Designing a minibinder for a DjlA N-terminal domain

How can a small protein cover a nonpolar surface without stranding the charged groups around it? That is the problem posed by the co-chaperone DjlA N-terminal domain-containing protein from Minwuia, whose site mixes helical leucines and methionines with glutamines, arginines and acidic loops. Every structure and outcome here is computed, and none is measured in a laboratory.

The target sequence: MALKMSPHSALVHVMVLTACADKELAEQEIILMSEMIRILPAFRGYDLDDLSADSESCLGYLEKEEGLEELMRDVADALPPRLAETAYALACDVAAADGEASQPELQVLMIIRQSLGVGRLPAAAIERGSRARMMAI

The starting minibinder, of 83 residues: RPSLIAVKVTKDEDGRILFEYDFAKAEKLLRSMENDEIEYQKEMLQDILQYYRMAGTGSPEQIAQLEQLIAIAEKVLAERAAQ

Predicted structure:
Amino acid sequence: MALKMSPHSALVHVMVLTACADKELAEQEIILMSEMIRILPAFRGYDLDDLSADSESCLGYLEKEEGLEELMRDVADALPPRLAETAYALACDVAAADGEASQPELQVLMIIRQSLGVGRLPAAAIERGSRARMMAI
Amino acid sequence: RPSLIAVKVTKDEDGRILFEYDFAKAEKLLRSMENDEIEYQKEMLQDILQYYRMAGTGSPEQIAQLEQLIAIAEKVLAERAAQ
Repeated sequence: MALKMSPHSALVHVMVLTACADKELAEQEIILMSEMIRILPAFRGYDLDDLSADSESCLGYLEKEEGLEELMRDVADALPPRLAETAYALACDVAAADGEASQPELQVLMIIRQSLGVGRLPAAAIERGSRARMMAI
Repeated sequence: RPSLIAVKVTKDEDGRILFEYDFAKAEKLLRSMENDEIEYQKEMLQDILQYYRMAGTGSPEQIAQLEQLIAIAEKVLAERAAQ
């Protein structure tokens, strides 16, 4: 029996999945995720030294047959329902960091939203907030 | 809540994720949804297709899969409307 993923690791897996959707996971995305982890209350108690291992874990899911389905099931099982919108918001922010979301990122966001049960109105509000926050002058 | 999810991912030469759907599984999931949820799934898929069409990107295979998912959702809704 495998140990259940922690809520922190679940959030990291969501961010990594989104970050690697349209390109290889690179140092820039890891730095972005590190900065988000440092400042957000959802990550209090998370050891940043685990970010590399959690990133590798996420990528390992994606190498498996039906791995995306297994990943999202494990994430949904690990994540308290009250953090579903937080997870979606983190994904949207990661997608928005490079400009407008690409088609693979939009599909990943759709999958995350559906898997975590984020409704239409909350999802639209989160998407708009993320775009507003990430807009460049 | 049931979700429409790809069963396999691969990467193209640029590192982008390519999705593969199991349409029989997708149909079962769509049939488990209320009509407003099916319409929501359709709207999301149409938004993705619009992005592909406006940008001129996306493989024919990825586009065809999204079109097939939409067609399945429309089939389910049409069958329910005829009852």

The binder meets the site mainly through an N-terminal loop, two strands and its second helix. All mutations are in the binder, and each variant is built on and compared with the best design so far.

1. The first variant combines I5→V and Y52→L. I5, in the N-terminal loop, rests on the target's L68, E69 and I111, while Y52, in helix 2, lies against target Q103 and hydrogen-bonds to Q107. Predicted affinity is essentially unchanged, and the starting design stays. Valine keeps the same partners, and L52 meets target M110 as the pose shifts. New nonpolar contact may offset the lost hydrogen bonding.

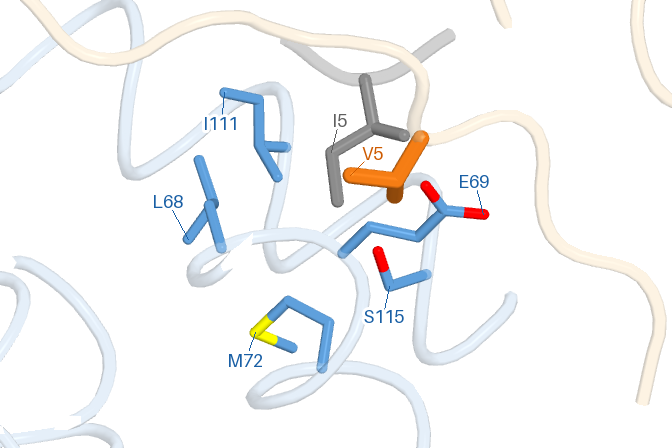
I5→V near target L68, E69 and I111, with the old side chain gray, the new one orange and target residues blue. Each close-up shows one of several predicted models, with close polar atoms joined by dashes; some don't hold up in repeat predictions, and the text doesn't count them.

2. Next come K11→R, M44→S and A55→R. K11, on strand 1, forms a salt bridge with target E24. In helix 2, M44 lies on target M110 and R113, and A55 has no steady partner. Predicted affinity rises, and all three mutations are carried forward. S44 keeps contact with M110 and hydrogen-bonds to R113, whereas neither new arginine finds a firm hold. A small hydroxyl-bearing side chain plausibly suits this partly polar spot, though its contribution is not isolated.

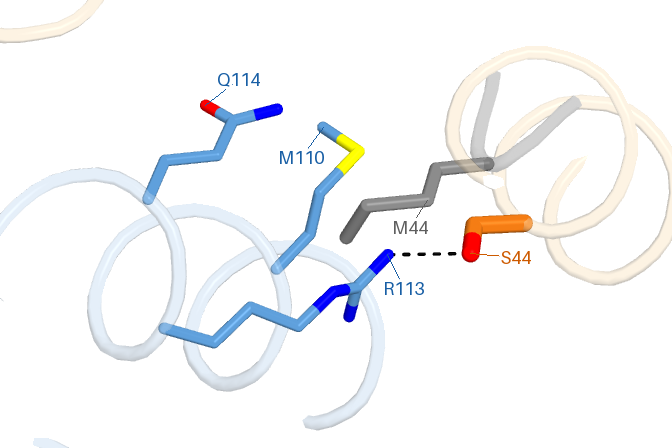
M44→S beside target M110, R113 and Q114.

3. Q41→Y and L45→V both alter helix 2, where Q41 hydrogen-bonds to target Q114 and L45 contacts target M110. The pair is predicted to improve binding greatly and is kept. Y41 only grazes M110 and Q114, and V45 stays on M110, so local contacts explain little. Elsewhere, binder L4 and I5 gain backbone hydrogen bonds to target E69, which suggests that the binder seats differently.

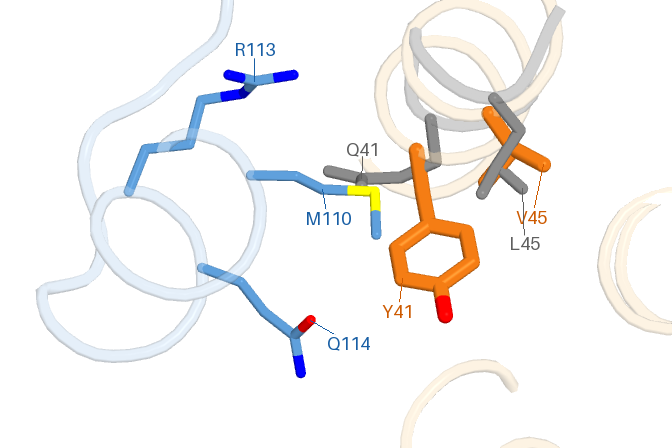
Q41→Y and L45→V near target M110 and Q114.

4. This variant carries I17→L and I48→T. I17, on strand 2, touches target A21, and I48, in helix 2, fits against target Q103, L106, Q107 and M110. Predicted affinity falls, and the variant is set aside. Leucine retains A21 and makes a backbone hydrogen bond to it, but threonine scarcely reaches the old partners. In this arrangement of the helix, the shorter side chain may leave the patch underfilled.

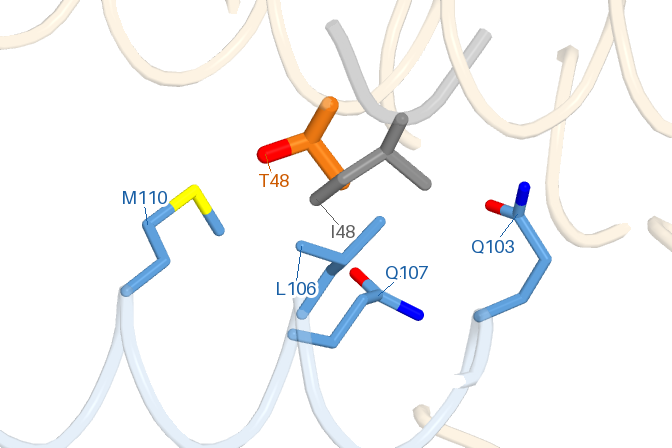
I48→T facing target Q103, L106, Q107 and M110.

5. R16→A, Y40→Q and Q62→A are made together. R16, on strand 2, brushes target D22 and P104, and Q62, in helix 3, brushes target Q103. Y40, in helix 2, hydrogen-bonds to target R113 and E127 and lies against R113, R120 and A123. The combination is computed to be strongly unfavorable and is dropped. No reliable binding geometry emerges, although the many contacts of Y40 make its replacement the first suspect.

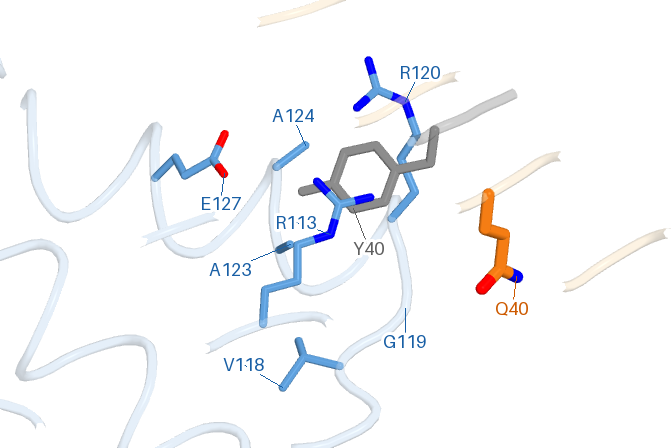
Y40→Q near target R113, R120, A123 and E127.

6. R55→M is tested alone. In the best design so far, this helix 2 arginine has acquired a salt bridge to target E100. The mutation is predicted to be harmful, so arginine stays. Methionine finds no lasting partner. It offers similar reach without the charge, which suggests that charge is what matters beside this acidic loop.

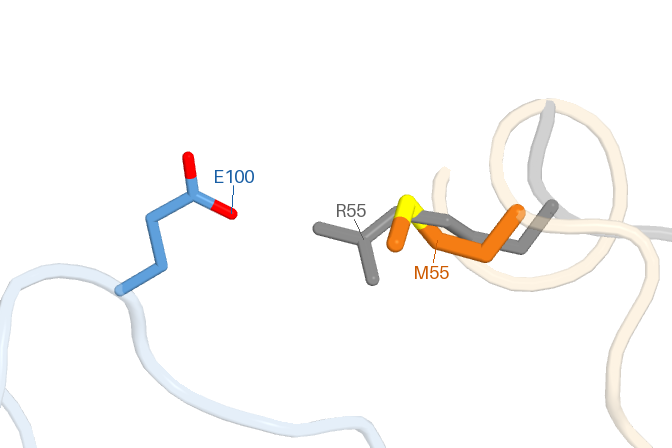
R55→M beside target E100.

7. R16→A and Y40→Q return with Q62 left intact. R16 is again the light contact with target D22 and P104, and Y40 the partner of target R113, R120, A123 and E127. Predicted affinity decreases sharply, and neither mutation is adopted. A16 sits against D22, but Q40 has no steady contact, and binder Y51 and Y52 lose interactions with target Q103. Losing the ring may unsettle the helix in this pose.

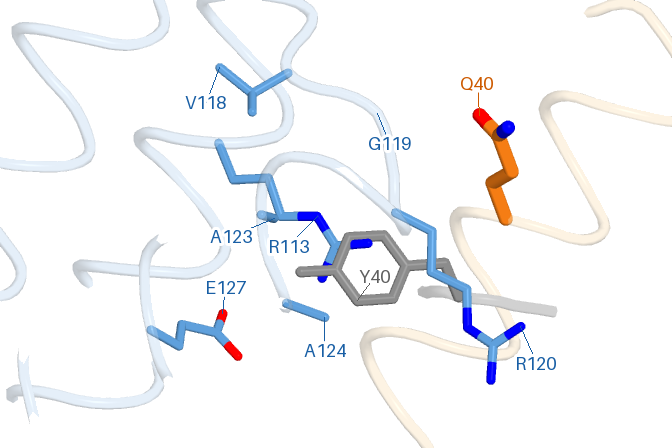
Y40→Q with target R113, R120 and E127 nearby.

8. Here Y40→Q accompanies Y51→E. Y40 holds the target region around R113, and Y51, farther along helix 2, covers target S102, Q103 and L106. The pair is predicted to impair binding severely and is discarded. Q40 touches R113 and R120 without the tyrosine's hydrogen bonds, and E51 retains only Q103. Beyond the loss of packing, a carboxylate may be poorly suited to the neighborhood of target E100.

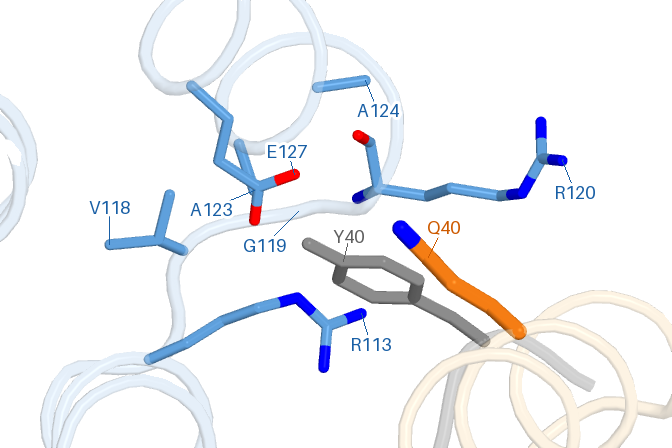
Y40→Q against target R113 and R120.

9. Y40→Q is now joined by K28→A in helix 1 and T57→I in a loop. Of the old residues, only Y40 steadily touches the target, around R113 and R120. Predicted affinity falls steeply, leaving the best design so far in place. The complex cannot be modelled with confidence. Y40→Q is common to four large losses, so this version of the interface probably depends on the tyrosine.

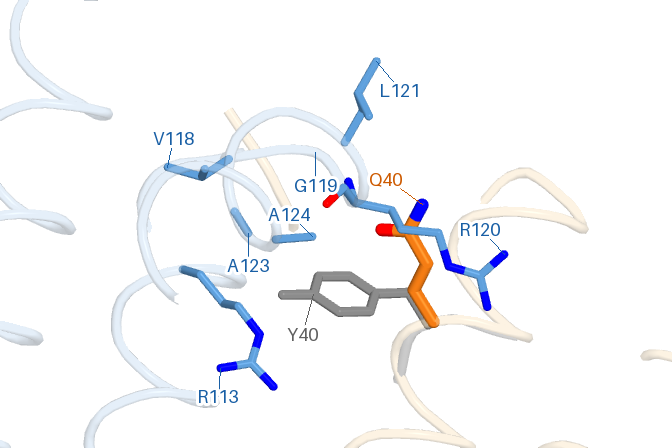
Y40→Q near target R113, R120 and A123, with the variant laid onto the earlier design's pose.

10. I5→V, D14→K and R16→A change the loops and strand 2. I5 contacts target L68 and E69, with a backbone hydrogen bond to the latter; D14 has no regular partner; and R16 skims target D22 and P104. The set is predicted to be harmless but brings no gain, and is not retained. V5 meets target E69, M72 and I111, K14 makes a backbone hydrogen bond to target E24, and A16 touches D22. The tolerance of R16→A here points further to Y40→Q in variants 5 and 7.

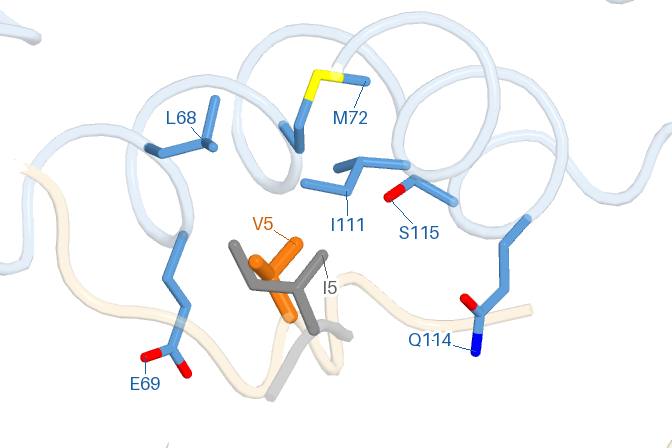
I5→V among target L68, E69, M72 and I111.

11. K25→L and S44→L introduce two leucines. K25, in helix 1, lies just within reach of target E66, while S44 touches target M110 and hydrogen-bonds to R113. The result is computed to be highly unfavorable, and both are rejected. No dependable pose is found. Leucine cannot make the serine's hydrogen bond and may crowd the helix, but removing a lysine near target glutamates could also contribute.

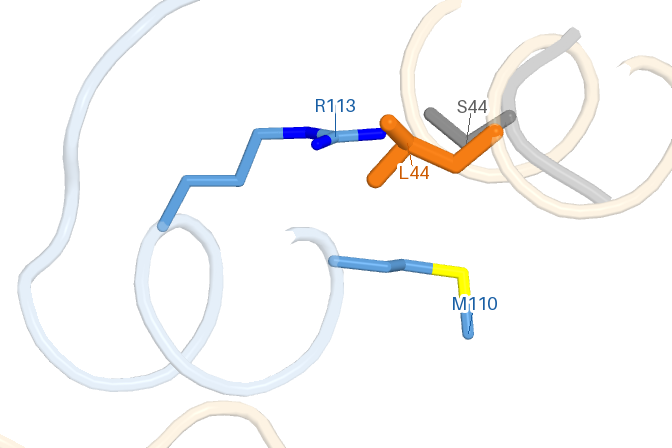
S44→L near target M110 and R113, with the variant laid onto the earlier design's pose.

12. The mutations are I17→L, Y51→K and Q62→A. I17 contacts target A21, Y51 covers target S102, Q103 and L106, and Q62 has only glancing contact with Q103. Predicted affinity increases, making this the best design so far. K51 forms a salt bridge with target E100 while still lying on L106, binder L17 makes a backbone hydrogen bond to A21, and A62 has no steady partner. Lysine may suit this boundary because it has both a hydrocarbon stem and a positive tip. The other two mutations appeared in earlier losses, but evidently do not preclude a gain.

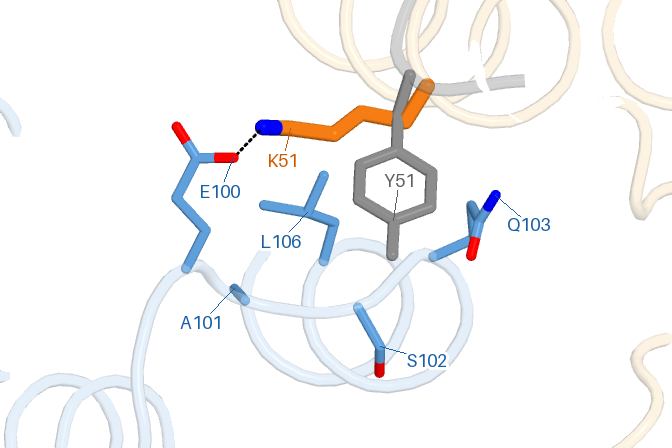
Y51→K near target E100, Q103 and L106.

13. V9→W, D47→V and Y52→Q follow. V9, on strand 1, touches target L68. In helix 2, D47 has no stable contact, and Y52 rests on target Q103 and hydrogen-bonds to Q107. Together they are predicted to impair binding and are left behind. W9 reaches the target's L17 and L62, V47 grazes target L106, and Q52 hydrogen-bonds to Q103 in place of Q107. Binder E43 loses its salt bridge to target R120, and binder S44 leaves target M110. The tryptophan's new contacts may not repay these disturbances along helix 2.

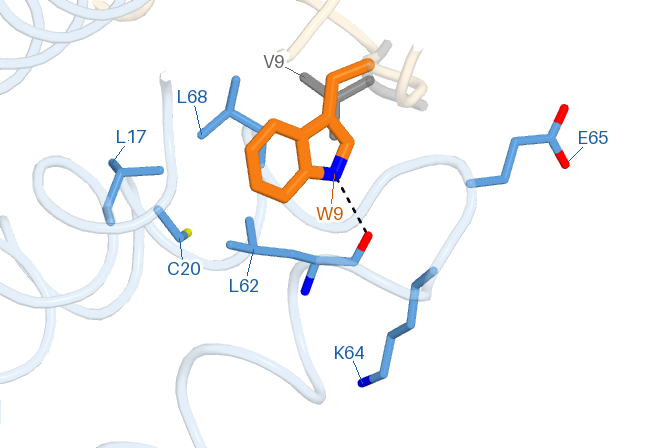
V9→W near the target's L17, L62 and L68.

14. L4→F is paired with S44→N. L4, in the N-terminal loop, lies on target M72, R73 and S115, and S44 contacts target M110 and R113. Predicted affinity decreases, so both original residues remain. F4 occupies target L68, E69, M72 and I111, while binder V7 loses L68. N44 keeps a hydrogen bond to R113 but trades M110 for target Q114. Either larger side chain may displace useful contacts.

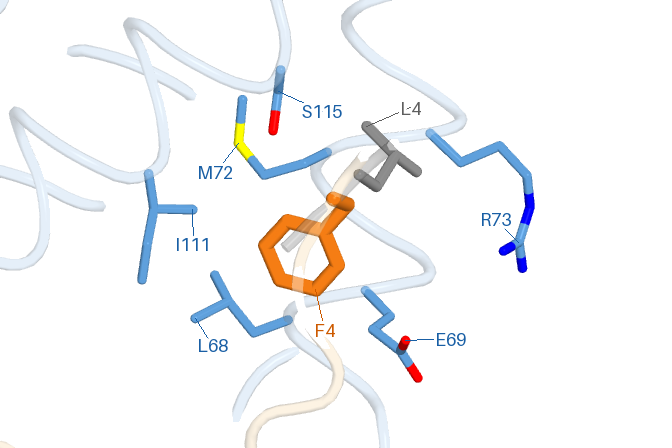
L4→F among target L68, E69, M72 and I111.

15. L17→F enlarges the strand 2 residue that touches target A21 and shares a backbone hydrogen bond with it. This single mutation is computed to be unfavorable and is not kept. The ring preserves both interactions and adds the target's L17, C20 and V108, yet binder L4 leaves target M72, R73 and S115. The extra bulk may gain local contact at the expense of fit elsewhere.

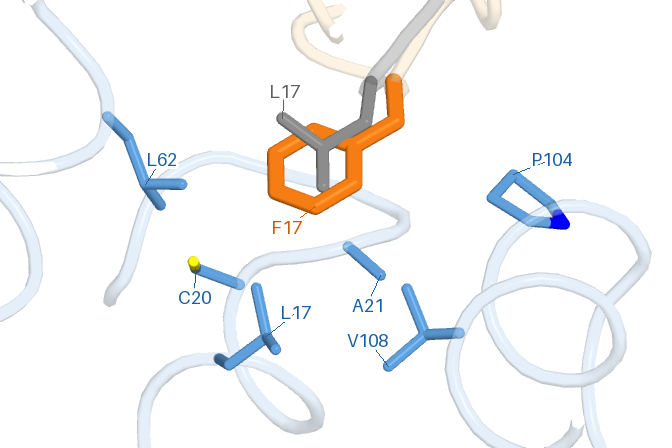
Binder L17→F near the target's L17, C20, A21 and V108.

16. I48→F changes only the helix 2 residue that sits on target L106, Q107 and M110. The substitution is predicted to be helpful and is carried forward. Phenylalanine contacts target L106, L109 and M110, a wholly nonpolar set that probably suits its broad ring. The N-terminal loop also rearranges, with binder I5 gaining target L68, E69 and M72 as binder L4 loses its contacts.

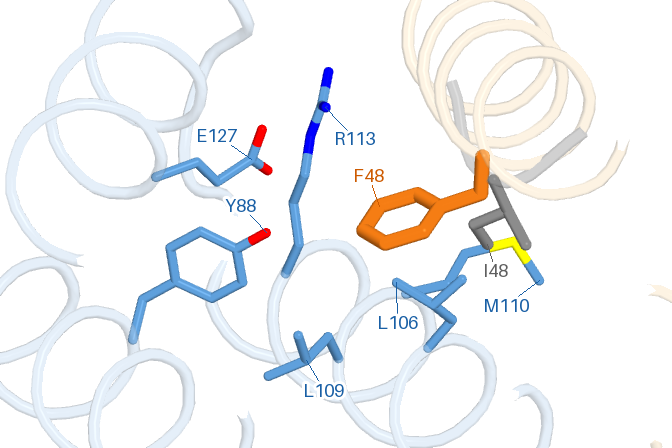
I48→F near target L106, L109 and M110, with the old binder laid onto the new pose.

17. Y40→Q is combined with F48→T. By now Y40 hydrogen-bonds to the backbone of target R113 and V118 and lies against G117 and V118, while F48 covers target L106, L109 and M110. Predicted affinity rises, and both mutations are kept. Q40 hydrogen-bonds to the backbone of G117, T48 contacts L106 and M110, and binder T57 gains target Q103. Both new residues featured in earlier losses. The tyrosine had since left target E127, and a reseated helix may accommodate smaller side chains, but the contacts do not fully explain the reversal.

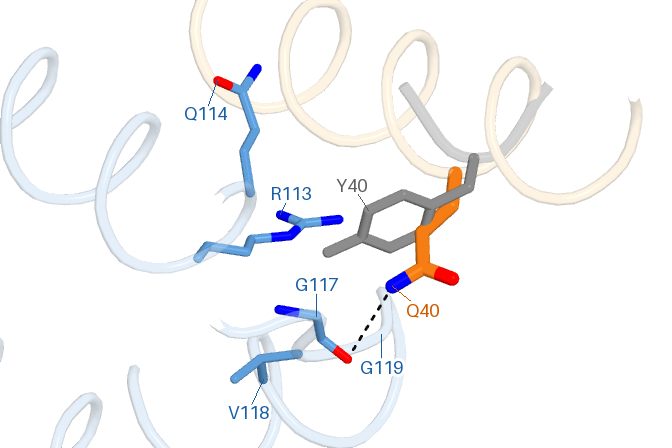
Y40→Q near target R113, G117 and V118.

Variant 17 is the best design overall, with a confidently modelled interface and much higher predicted affinity than the start. It carries K11→R, I17→L, Y40→Q, Q41→Y, M44→S, L45→V, I48→T, Y51→K, A55→R and Q62→A.

The final sequence: RPSLIAVKVTRDEDGRLLFEYDFAKAEKLLRSMENDEIEQYKESVQDTLQKYRMRGTGSPEAIAQLEQLIAIAEKVLAERAAQ

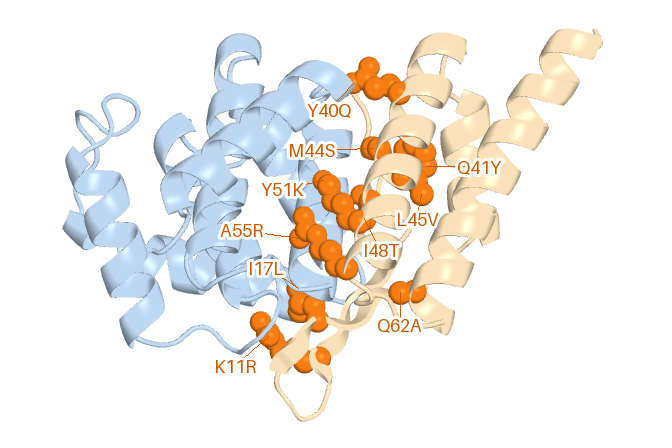
The final complex, with the target pale blue, the binder pale orange and side chains that differ from the start as orange spheres.

For this target, the predictions favor a nonpolar center with matched charges around it. Aliphatic residues at binder positions 5 and 9 cover target L68, and binder F19, never varied, lies over target P104, Q107, V108 and I111. Position 17 pairs its backbone with target A21 and prefers leucine to phenylalanine. Binder Y21 and Y52 supply hydrogen bonds to target Q107.

Along helix 2, the favored designs have a small polar residue at 44, with positions 45 and 48 on target M110. Positive side chains at 51 and 55 face target E127 and E100 in the final model, and arginine at 55 has the most direct support. Binder K8 and K25 meet the acidic patch of target E65, E66 and E69, while binder D47 pairs with target R113 and R120.

The predictions argue against removing the charge at 55 or placing a bulky ring at 17. Less certainly, since these changes came with others, they disfavor glutamate at 51 and larger residues at 4, 9 and 44. Positions 40 and 48 are best chosen together and reassessed whenever the pose moves: glutamine and threonine are favored there only as a pair, in the final background.